# Single replacements in a minibinder against a DUF1735 protein

The target was a DUF1735 domain-containing protein from Bacteroidales.

Target sequence: MKKLLLFILSSFMLVSCSLQSEADMSPQISFYDITINGESTTGQSGILVEDTLRMTVALQGYYHELTELVIVSEDDFVEFSFDESFQSSDWFASEITTSGTRKFIFKSGIKTCVIPIQVVGIQKKQQAVELNFSLQSQSSAKGDYNPRKIDFAFTVSEQAEE

Starting binder sequence: PVHVDLYFKDEKDPKKFEKEAIEKIKEIEKEYGDKNVVLNVYLVNSSKEIFEIMKKILEDFSKTFNFGYFISLVDKKGKATIADSKPAKPKSN

Structure prediction before any mutation:
């Protein structure tokens, strides 16, 4: 079952649908405050090389503690980082980063986490670039999207000369 | 369940916020009132007054519209906590 994720800027509402059982709630990943060079956008227009895409990633465990977050970026085409305001040591017990894959283990007791991220375009790509997110919680529901996996796709193009 | 995220940032006018929040929840009830709904509300950099207004709105709507909800507060430094939550009533049948 595919999820439909709609973004509306500012004070806004996002709707997603899943076939989760009523017995247990799988974690959810949502994206807010998406900007390109400081200008709000609905998301999918793409960026130019040297543009900065910023967004807030909201991670919701509901009744369950979050356990693991994996973020994969295509580092040949973009430079991914957390915003400098984000103090990752408050949320994660450990981090392992290998070749564009960043794995974070949550501290005990964390049920929700909100992470501002930034992505700088560094090289054009003919196909869309993806950020891949995988969020795991203590939910035991099998087949109910734990880990939750969501991709954020956008293009990286060359700036026009002149 | 149908997951509906509501995101409110830097709300400073309680009357404006209350009107907007009621309108959005009415839209959700109109579209999804016959489904299992979970409302996931984020209040970013918001006052205690804004939180109490949202909580009252959700409590009022829950009297005629069955849904579960979470209200998460995000402070100026980005620290998020779940400040309130309530499961939907179990369905019979």
């Amino acid at each position: 079952m595919k999820k439909l994720l709609l973004f509306i800027l500012s004070s806004f509402m996002l709707v997603s649908c899943s076939l989760q059982s009523e017995a247990d709630m799988s974690p959810q990943i949502s994206f807010y405050d998406i900007t390109i060079n400081g200008e709000s956008t609905t998301g999918q227009s793409g960026i130019l090389v040297e543009d900065t895409l910023r967004m807030t990633v909201a991670l919701q465990g509901y009744y369950h503690e979050l356990t693991e977050l994996v973020i994969v970026s295509e580092d040949d085409f973009v430079e991914f980082s957390f915003d400098e305001s984000f103090q990752s040591s408050d949320w994660f017990a450990s981090e392992i980063t290998t070749s564009g894959t960043r794995k974070f283990i949550f501290k005990s007791g964390i049920k929700t986490c909100v992470i501002p991220i930034q992505v700088v375009g560094i090289q054009k790509k003919q196909q869309a670039v993806e950020l891949n997110f995988s969020l795991q919680s203590q939910s035991s529901a099998k087949g109910d999207y734990n880990p939750r996996k969501i991709d954020f796709a956008f293009t990286v193009s060359e700036q026009a000369e002149e | 369940p149908v997951h509906v995220d509501l995101y409110f940032k830097d709300e400073k006018d309680p009357k404006k916020f209350e009107k907007e929040a009621i309108e959005k929840i009415k839209e959700i009830e109109k579209e999804y009132g016959d489904k299992n709904v979970v409302l996931n509300v984020y209040l970013v950099n918001s006052s205690k007054e804004i939180f109490e207004i949202m909580k009252k709105i959700l409590e009022d709507f829950s009297k005629t519209f069955n849904f579960g909800y979470f209200i998460s507060l995000v402070d100026k430094k980005g620290k998020a906590t779940i400040a309130d939550s309530k499961p939907a009533k179990p369905k019979s049948n």

However plausible, the structures and binding effects described here were computed, not measured.

Mutant 1. The replacement p.Tyr7Trp enlarged a ring on the binder's first strand that lay against target Tyr32 and Asp33. The predicted verdict for binding was impairment, so the starting design remained the baseline. Tryptophan kept target Tyr32 and reached Thr56 and Ala58, but left Asp33. The binder shifted, probably to accommodate the bulk, and its Tyr42 parted from target Tyr32.

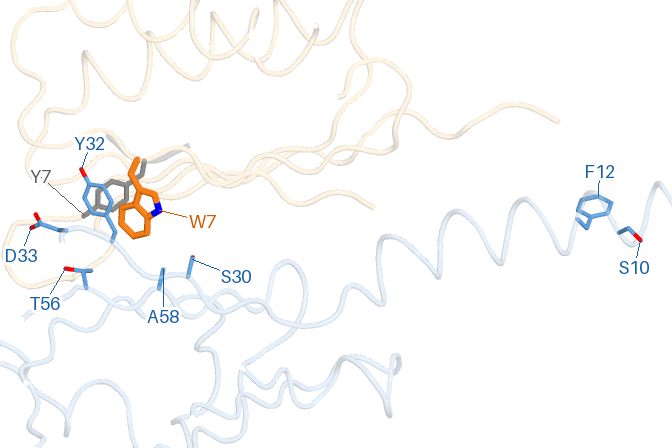
The p.Tyr7Trp site, with the old side chain gray, the new one orange and target residues, including Tyr32, Asp33, Thr56 and Ala58, blue. Dashes in these pictures mark polar contacts in a single prediction; some don't hold up in repeat predictions, and the text doesn't count them.

Mutant 2. In p.Glu11Asp, a binder loop residue with no lasting target contact was shortened. The mutant was predicted to come out behind the baseline. Aspartate found no partner either, and binder Tyr42 and Ile82 each lost some packing, for no evident reason.

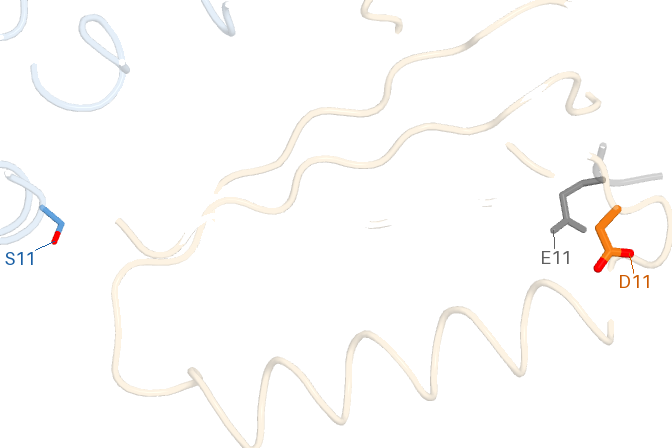
The p.Glu11Asp site with target Ser11.

Mutant 3. With p.Leu6Ile, the branch point moved in a first-strand side chain that rested on target Met13. This variant was expected to bind far less tightly than the baseline. It could not be placed reliably on the target, hinting that shape mattered here as well as hydrophobicity.

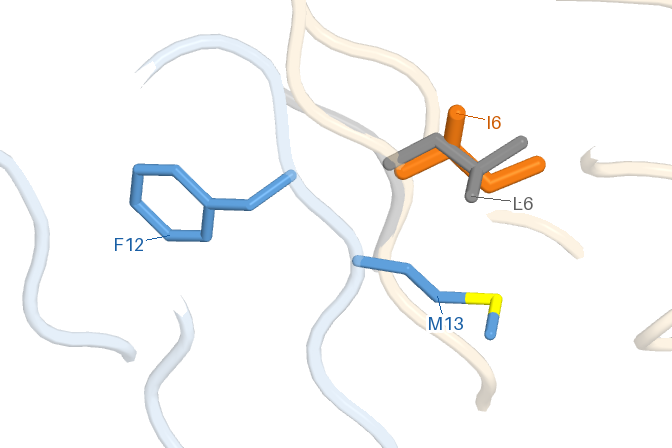
The p.Leu6Ile mutant laid onto the earlier pose, with target Phe12 and Met13.

Mutant 4. The replacement p.Pro1Asn made the binder's first residue, which touched target Gln20, more polar. The computed verdict was impaired binding. No dependable arrangement of the complex emerged, so the loss of proline's nonpolar surface was only a possible cause.

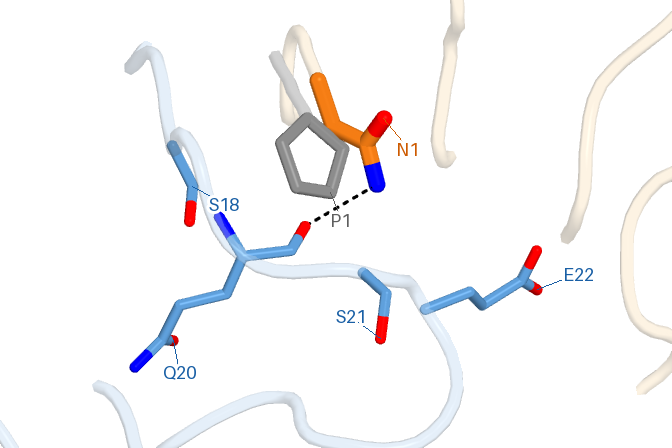
The p.Pro1Asn site with target Ser18, Gln20, Ser21 and Glu22.

Mutant 5. In p.His3Arg, the binder gave up a first-strand histidine that packed against and hydrogen-bonded to target Tyr62, while its backbone paired with target Ser16. The mutant was predicted to finish ahead of the baseline. Arginine lay along target Met25 and Tyr62 and hydrogen-bonded to both the side chain and backbone of Ser26. Its longer reach apparently outweighed the lost bonds and the nearby positive charge of target Arg148. This mutant became the baseline.

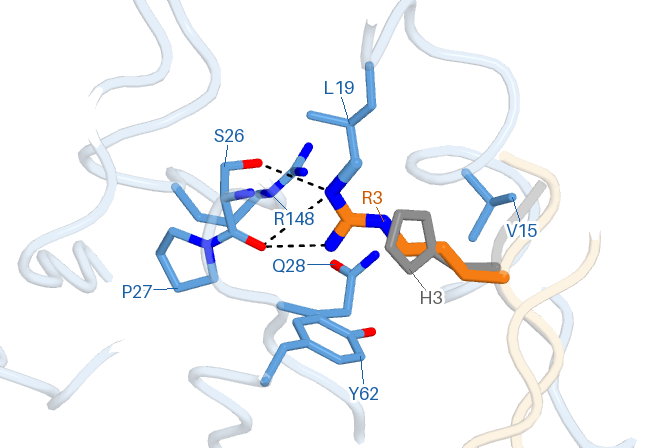
The p.His3Arg site with target Ser26, Tyr62 and Arg148.

Mutant 6. The replacement p.Gly78Trp added a large ring to a binder loop where glycine had only grazed target Trp91 and Val114. The variant was expected to bind far more tightly than the baseline. Tryptophan settled against target Thr56, Ser85, Phe86, Val114 and Pro116 and hydrogen-bonded to that serine. Covering this largely nonpolar patch probably more than repaid the contacts lost by binder Ser72, Ala80 and Ile82. The replacement was carried forward.

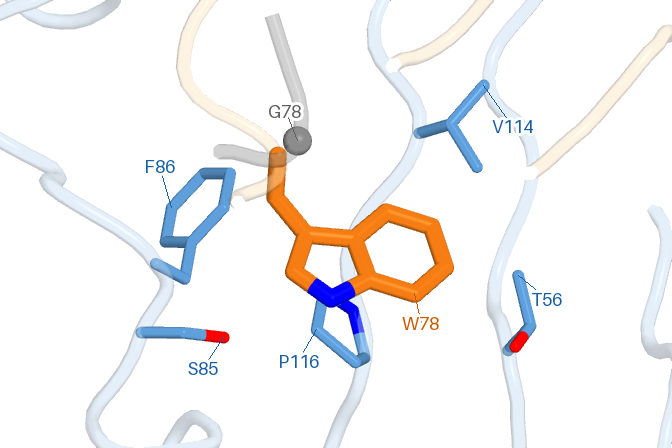
The p.Gly78Trp site with target Thr56, Ser85, Phe86, Val114 and Pro116.

Mutant 7. With p.Pro1Met, a flexible nonpolar side chain replaced the binder's terminal proline, which by now rested on target Met25. The predicted verdict for binding was essentially no change. Methionine touched target Gln20 and Met25 and paired its backbone with Ser18. Other contacts formed too, but binder Asp5 lost its hydrogen bond to target Ser30. Gains and losses may have cancelled, and proline stayed.

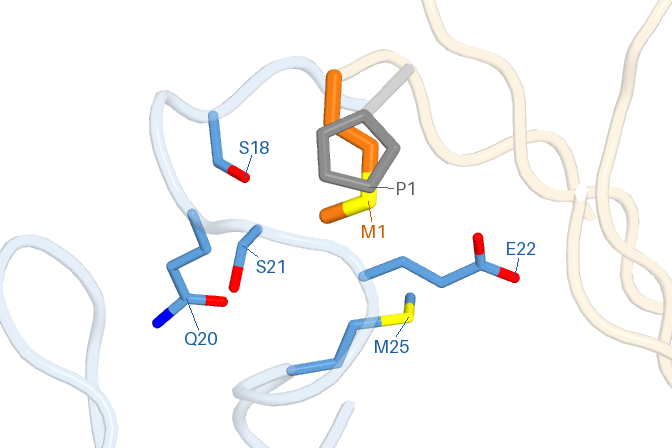
The p.Pro1Met site with target Ser18, Gln20 and Met25.

Mutant 8. In p.Asn40Gln, an amide on the binder's second strand, packed against and hydrogen-bonded to target Gln60, grew by one carbon. The prediction put it far behind the baseline. Glutamine only brushed target Gln60 and Tyr62, the binder shifted, and its Arg3 let go of target Met25 and Ser26. The bond to Gln60 seemed to depend on the shorter side chain.

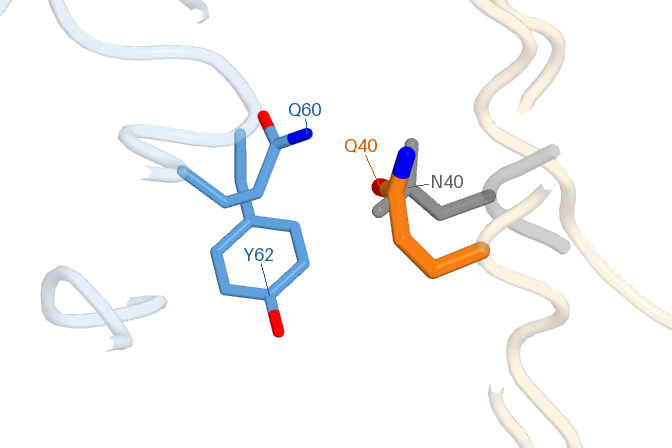
The p.Asn40Gln site with target Gln60 and Tyr62.

Mutant 9. The replacement p.Phe70Trp widened a ring on the binder's third strand that sat against target Tyr62 and Tyr63. This variant was expected to bind much less tightly than the baseline. Its position on the target was uncertain, but the double ring may have been too large for the space beside those tyrosines.

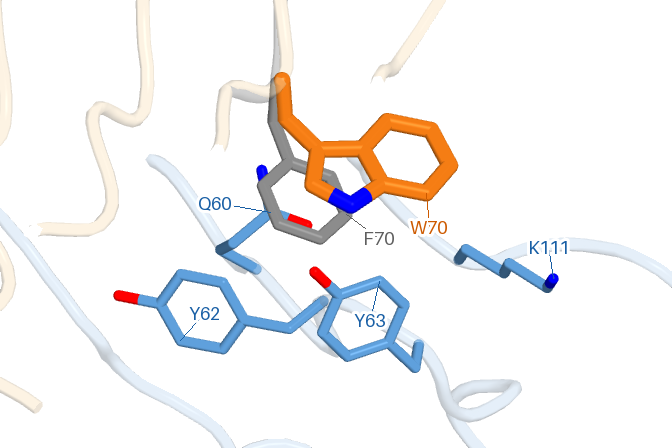
The p.Phe70Trp mutant laid onto the earlier pose, with target Gln60, Tyr62, Tyr63 and Lys111.

Mutant 10. With p.Asp5Val, a nonpolar residue replaced the binder's first-strand aspartate, which hydrogen-bonded to target Ser30. The computed verdict for binding was severe impairment. No trustworthy complex was obtained. Valine generally suits strands, but its side chain cannot form hydrogen bonds, which was the likely drawback.

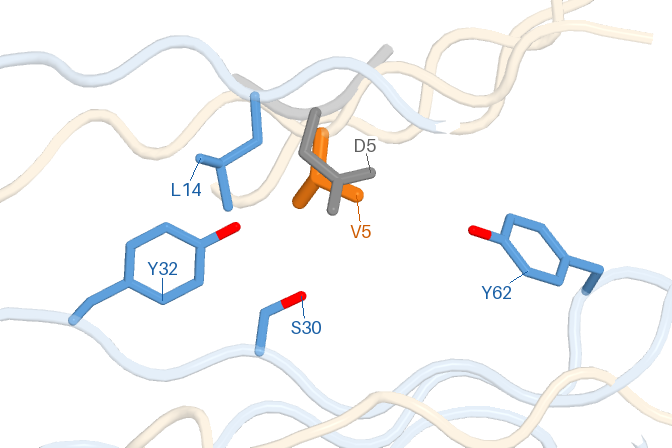
The p.Asp5Val mutant laid onto the earlier pose, with target Leu14, Ser30, Tyr32 and Tyr62.

Mutant 11. In p.Lys79Tyr, an aromatic ring replaced a binder loop lysine that only skimmed target Asp90 and Trp91. The mutant was predicted to trail the baseline. Tyrosine did pack against target Asp90, but a neutral ring was probably a poorer neighbour for that acid than a positive charge.

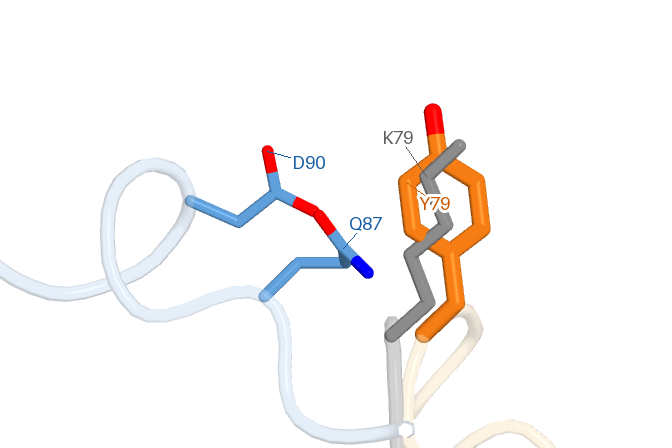
The p.Lys79Tyr site with target Gln87 and Asp90.

Mutant 12. The replacement p.Lys77Pro altered the same binder loop, at a residue in faint contact with target Ser85 and Phe86. The variant was expected to bind far more weakly than the baseline. Proline made no consistent contact, and the binder sat on the target in a different way. Its constrained backbone may have distorted the loop that presented binder Trp78.

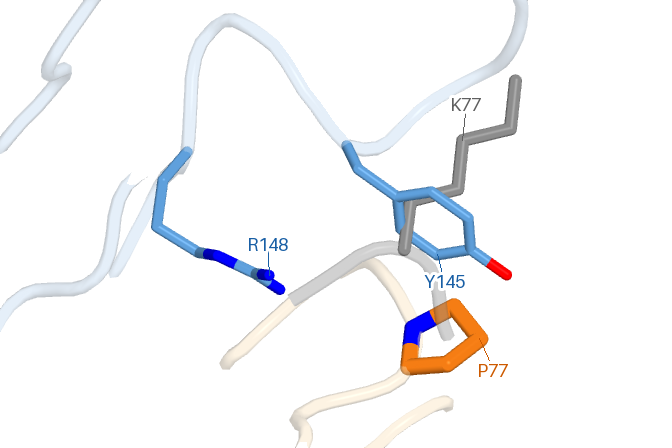
The p.Lys77Pro site, with the old binder laid onto the new pose, and target Tyr145 and Arg148.

Mutant 13. With p.Ser85His, a ring was added on the binder's fourth strand, where serine had no regular partner on the target. The predicted verdict for binding was improvement. Histidine reached target Tyr63, probably extending the aromatic packing already supplied by binder Phe70. It joined Arg3 and Trp78 in the baseline.

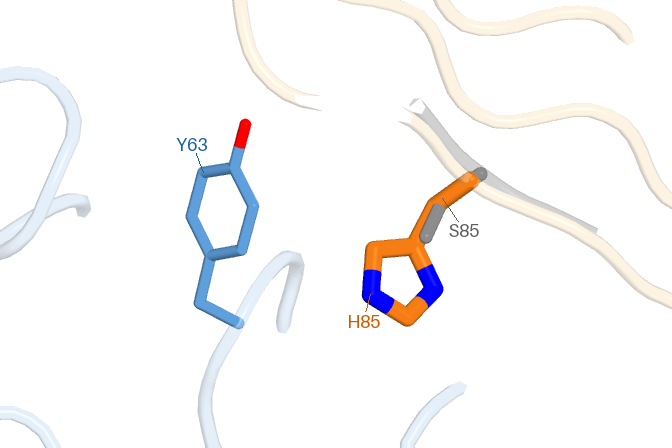
The binder's p.Ser85His site with target Tyr63.

Mutant 14. The replacement p.Arg3His restored the binder's original residue, removing an arginine that hydrogen-bonded to target Gln20 and Ser26 and lay against Met25 and Tyr62, near Arg148. The mutant was predicted to fall far behind the baseline. Histidine kept the packing but not the hydrogen bonds, and the binder shifted, losing contacts at its Pro1 and Val38. As in mutant 5, arginine's polar reach appeared to be what counted.

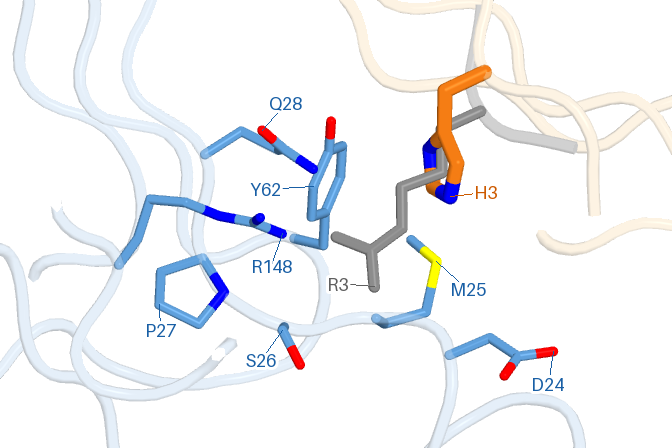
The p.Arg3His site with target Met25, Ser26, Tyr62 and Arg148.

Mutant 15. In p.Ala88Glu, an acid replaced a binder loop alanine whose backbone hydrogen-bonded to target Glu22. This variant was expected to hold the target much less tightly than the baseline. That bond disappeared, the binder moved, and its His85 came away from target Tyr63. Repulsion between the two glutamates was a plausible cause, as was the added bulk.

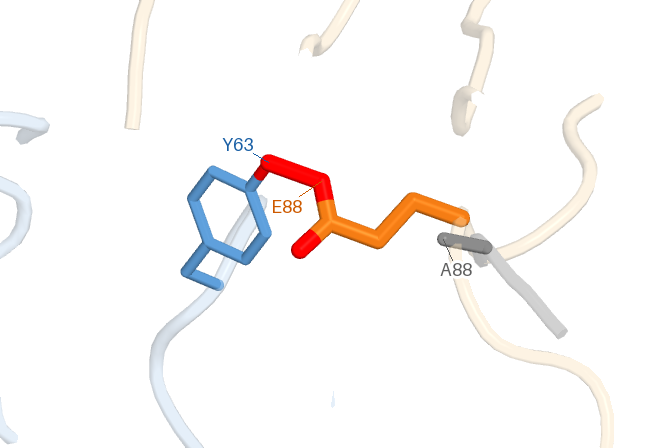
The p.Ala88Glu site, with the old binder laid onto the new pose, and target Tyr63.

Mutant 16. The replacement p.Tyr32Trp enlarged a residue in the binder's first helix that at this stage had no persistent target contact. The computed verdict for binding was little or no change. Tryptophan merely grazed target Leu6, presumably too lightly to matter, and the baseline kept its tyrosine.

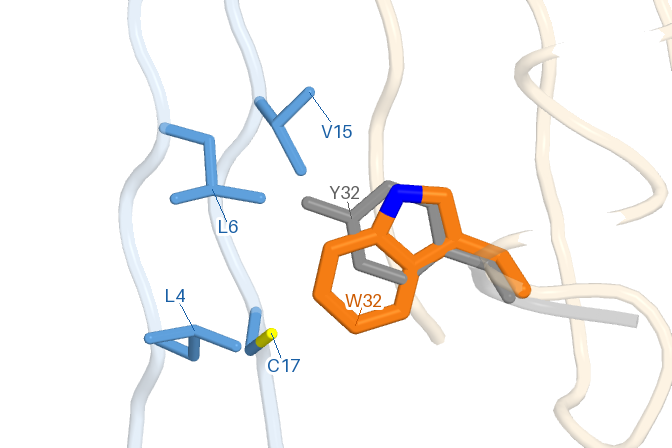
The binder's p.Tyr32Trp site with target Leu4, Leu6, Val15 and Cys17.

Mutant 17. With p.Lys79Asp, the charge was reversed on a binder loop residue that now formed a salt bridge with target Asp90. The prediction placed the mutant far behind the baseline. It had no reliable position on the target, probably because attraction had turned to repulsion. Together with mutant 11, this suggested a preference for positive charge here.

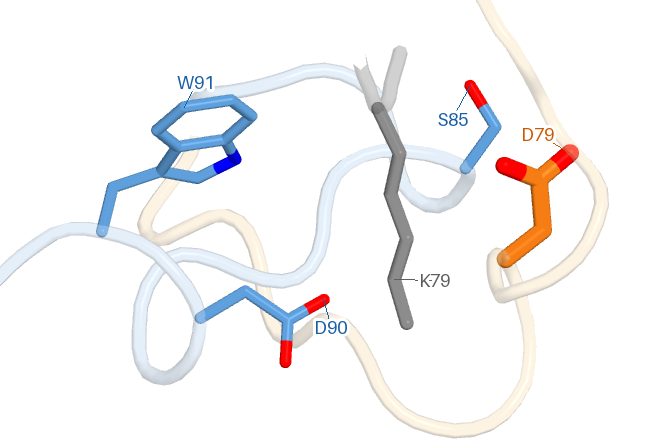
The p.Lys79Asp mutant laid onto the earlier pose, with target Ser85, Asp90 and Trp91.

The best design overall was mutant 13, which carried p.His3Arg, p.Gly78Trp and p.Ser85His. It was predicted to bind far better than the starting design, and its interface was modelled with confidence.

Final binder sequence: PVRVDLYFKDEKDPKKFEKEAIEKIKEIEKEYGDKNVVLNVYLVNSSKEIFEIMKKILEDFSKTFNFGYFISLVDKKWKATIADHKPAKPKSN

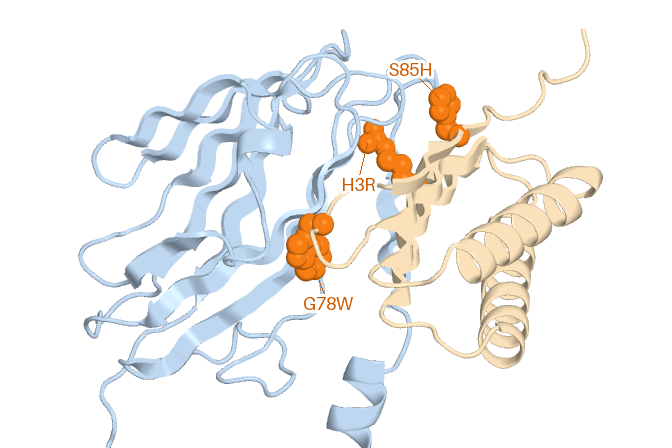
The whole final complex, with the target pale blue, the binder pale orange and the side chains that differ from the start as orange spheres.

Against this target, the predictions favored rings at binder positions where small residues had left nearby surface within reach. The largest gain came from tryptophan at 78, over the patch around target Phe86, Val114 and Pro116, while histidine at 85 added packing on target Tyr63. They also favored polar side chains matched in length and charge: arginine at binder position 3 for target Gln20 and Ser26, aspartate at 5 for target Ser30, asparagine at 40 for target Gln60, and lysine at 79 for target Asp90. Binder Lys9, Val38, Tyr42 and Val74 also formed part of the modelled interface, but were never varied.

Elsewhere in the binder, the predictions favored keeping Tyr7 and Phe70 over enlarging these already engaged rings to tryptophan, and they accepted proline or methionine at position 1 over asparagine. They disfavored proline at 77 and an acid at 79 or 88, close to acidic target residues. Even conservative replacements, namely isoleucine at 6, aspartate at 11 and glutamine at 40, were predicted to weaken binding.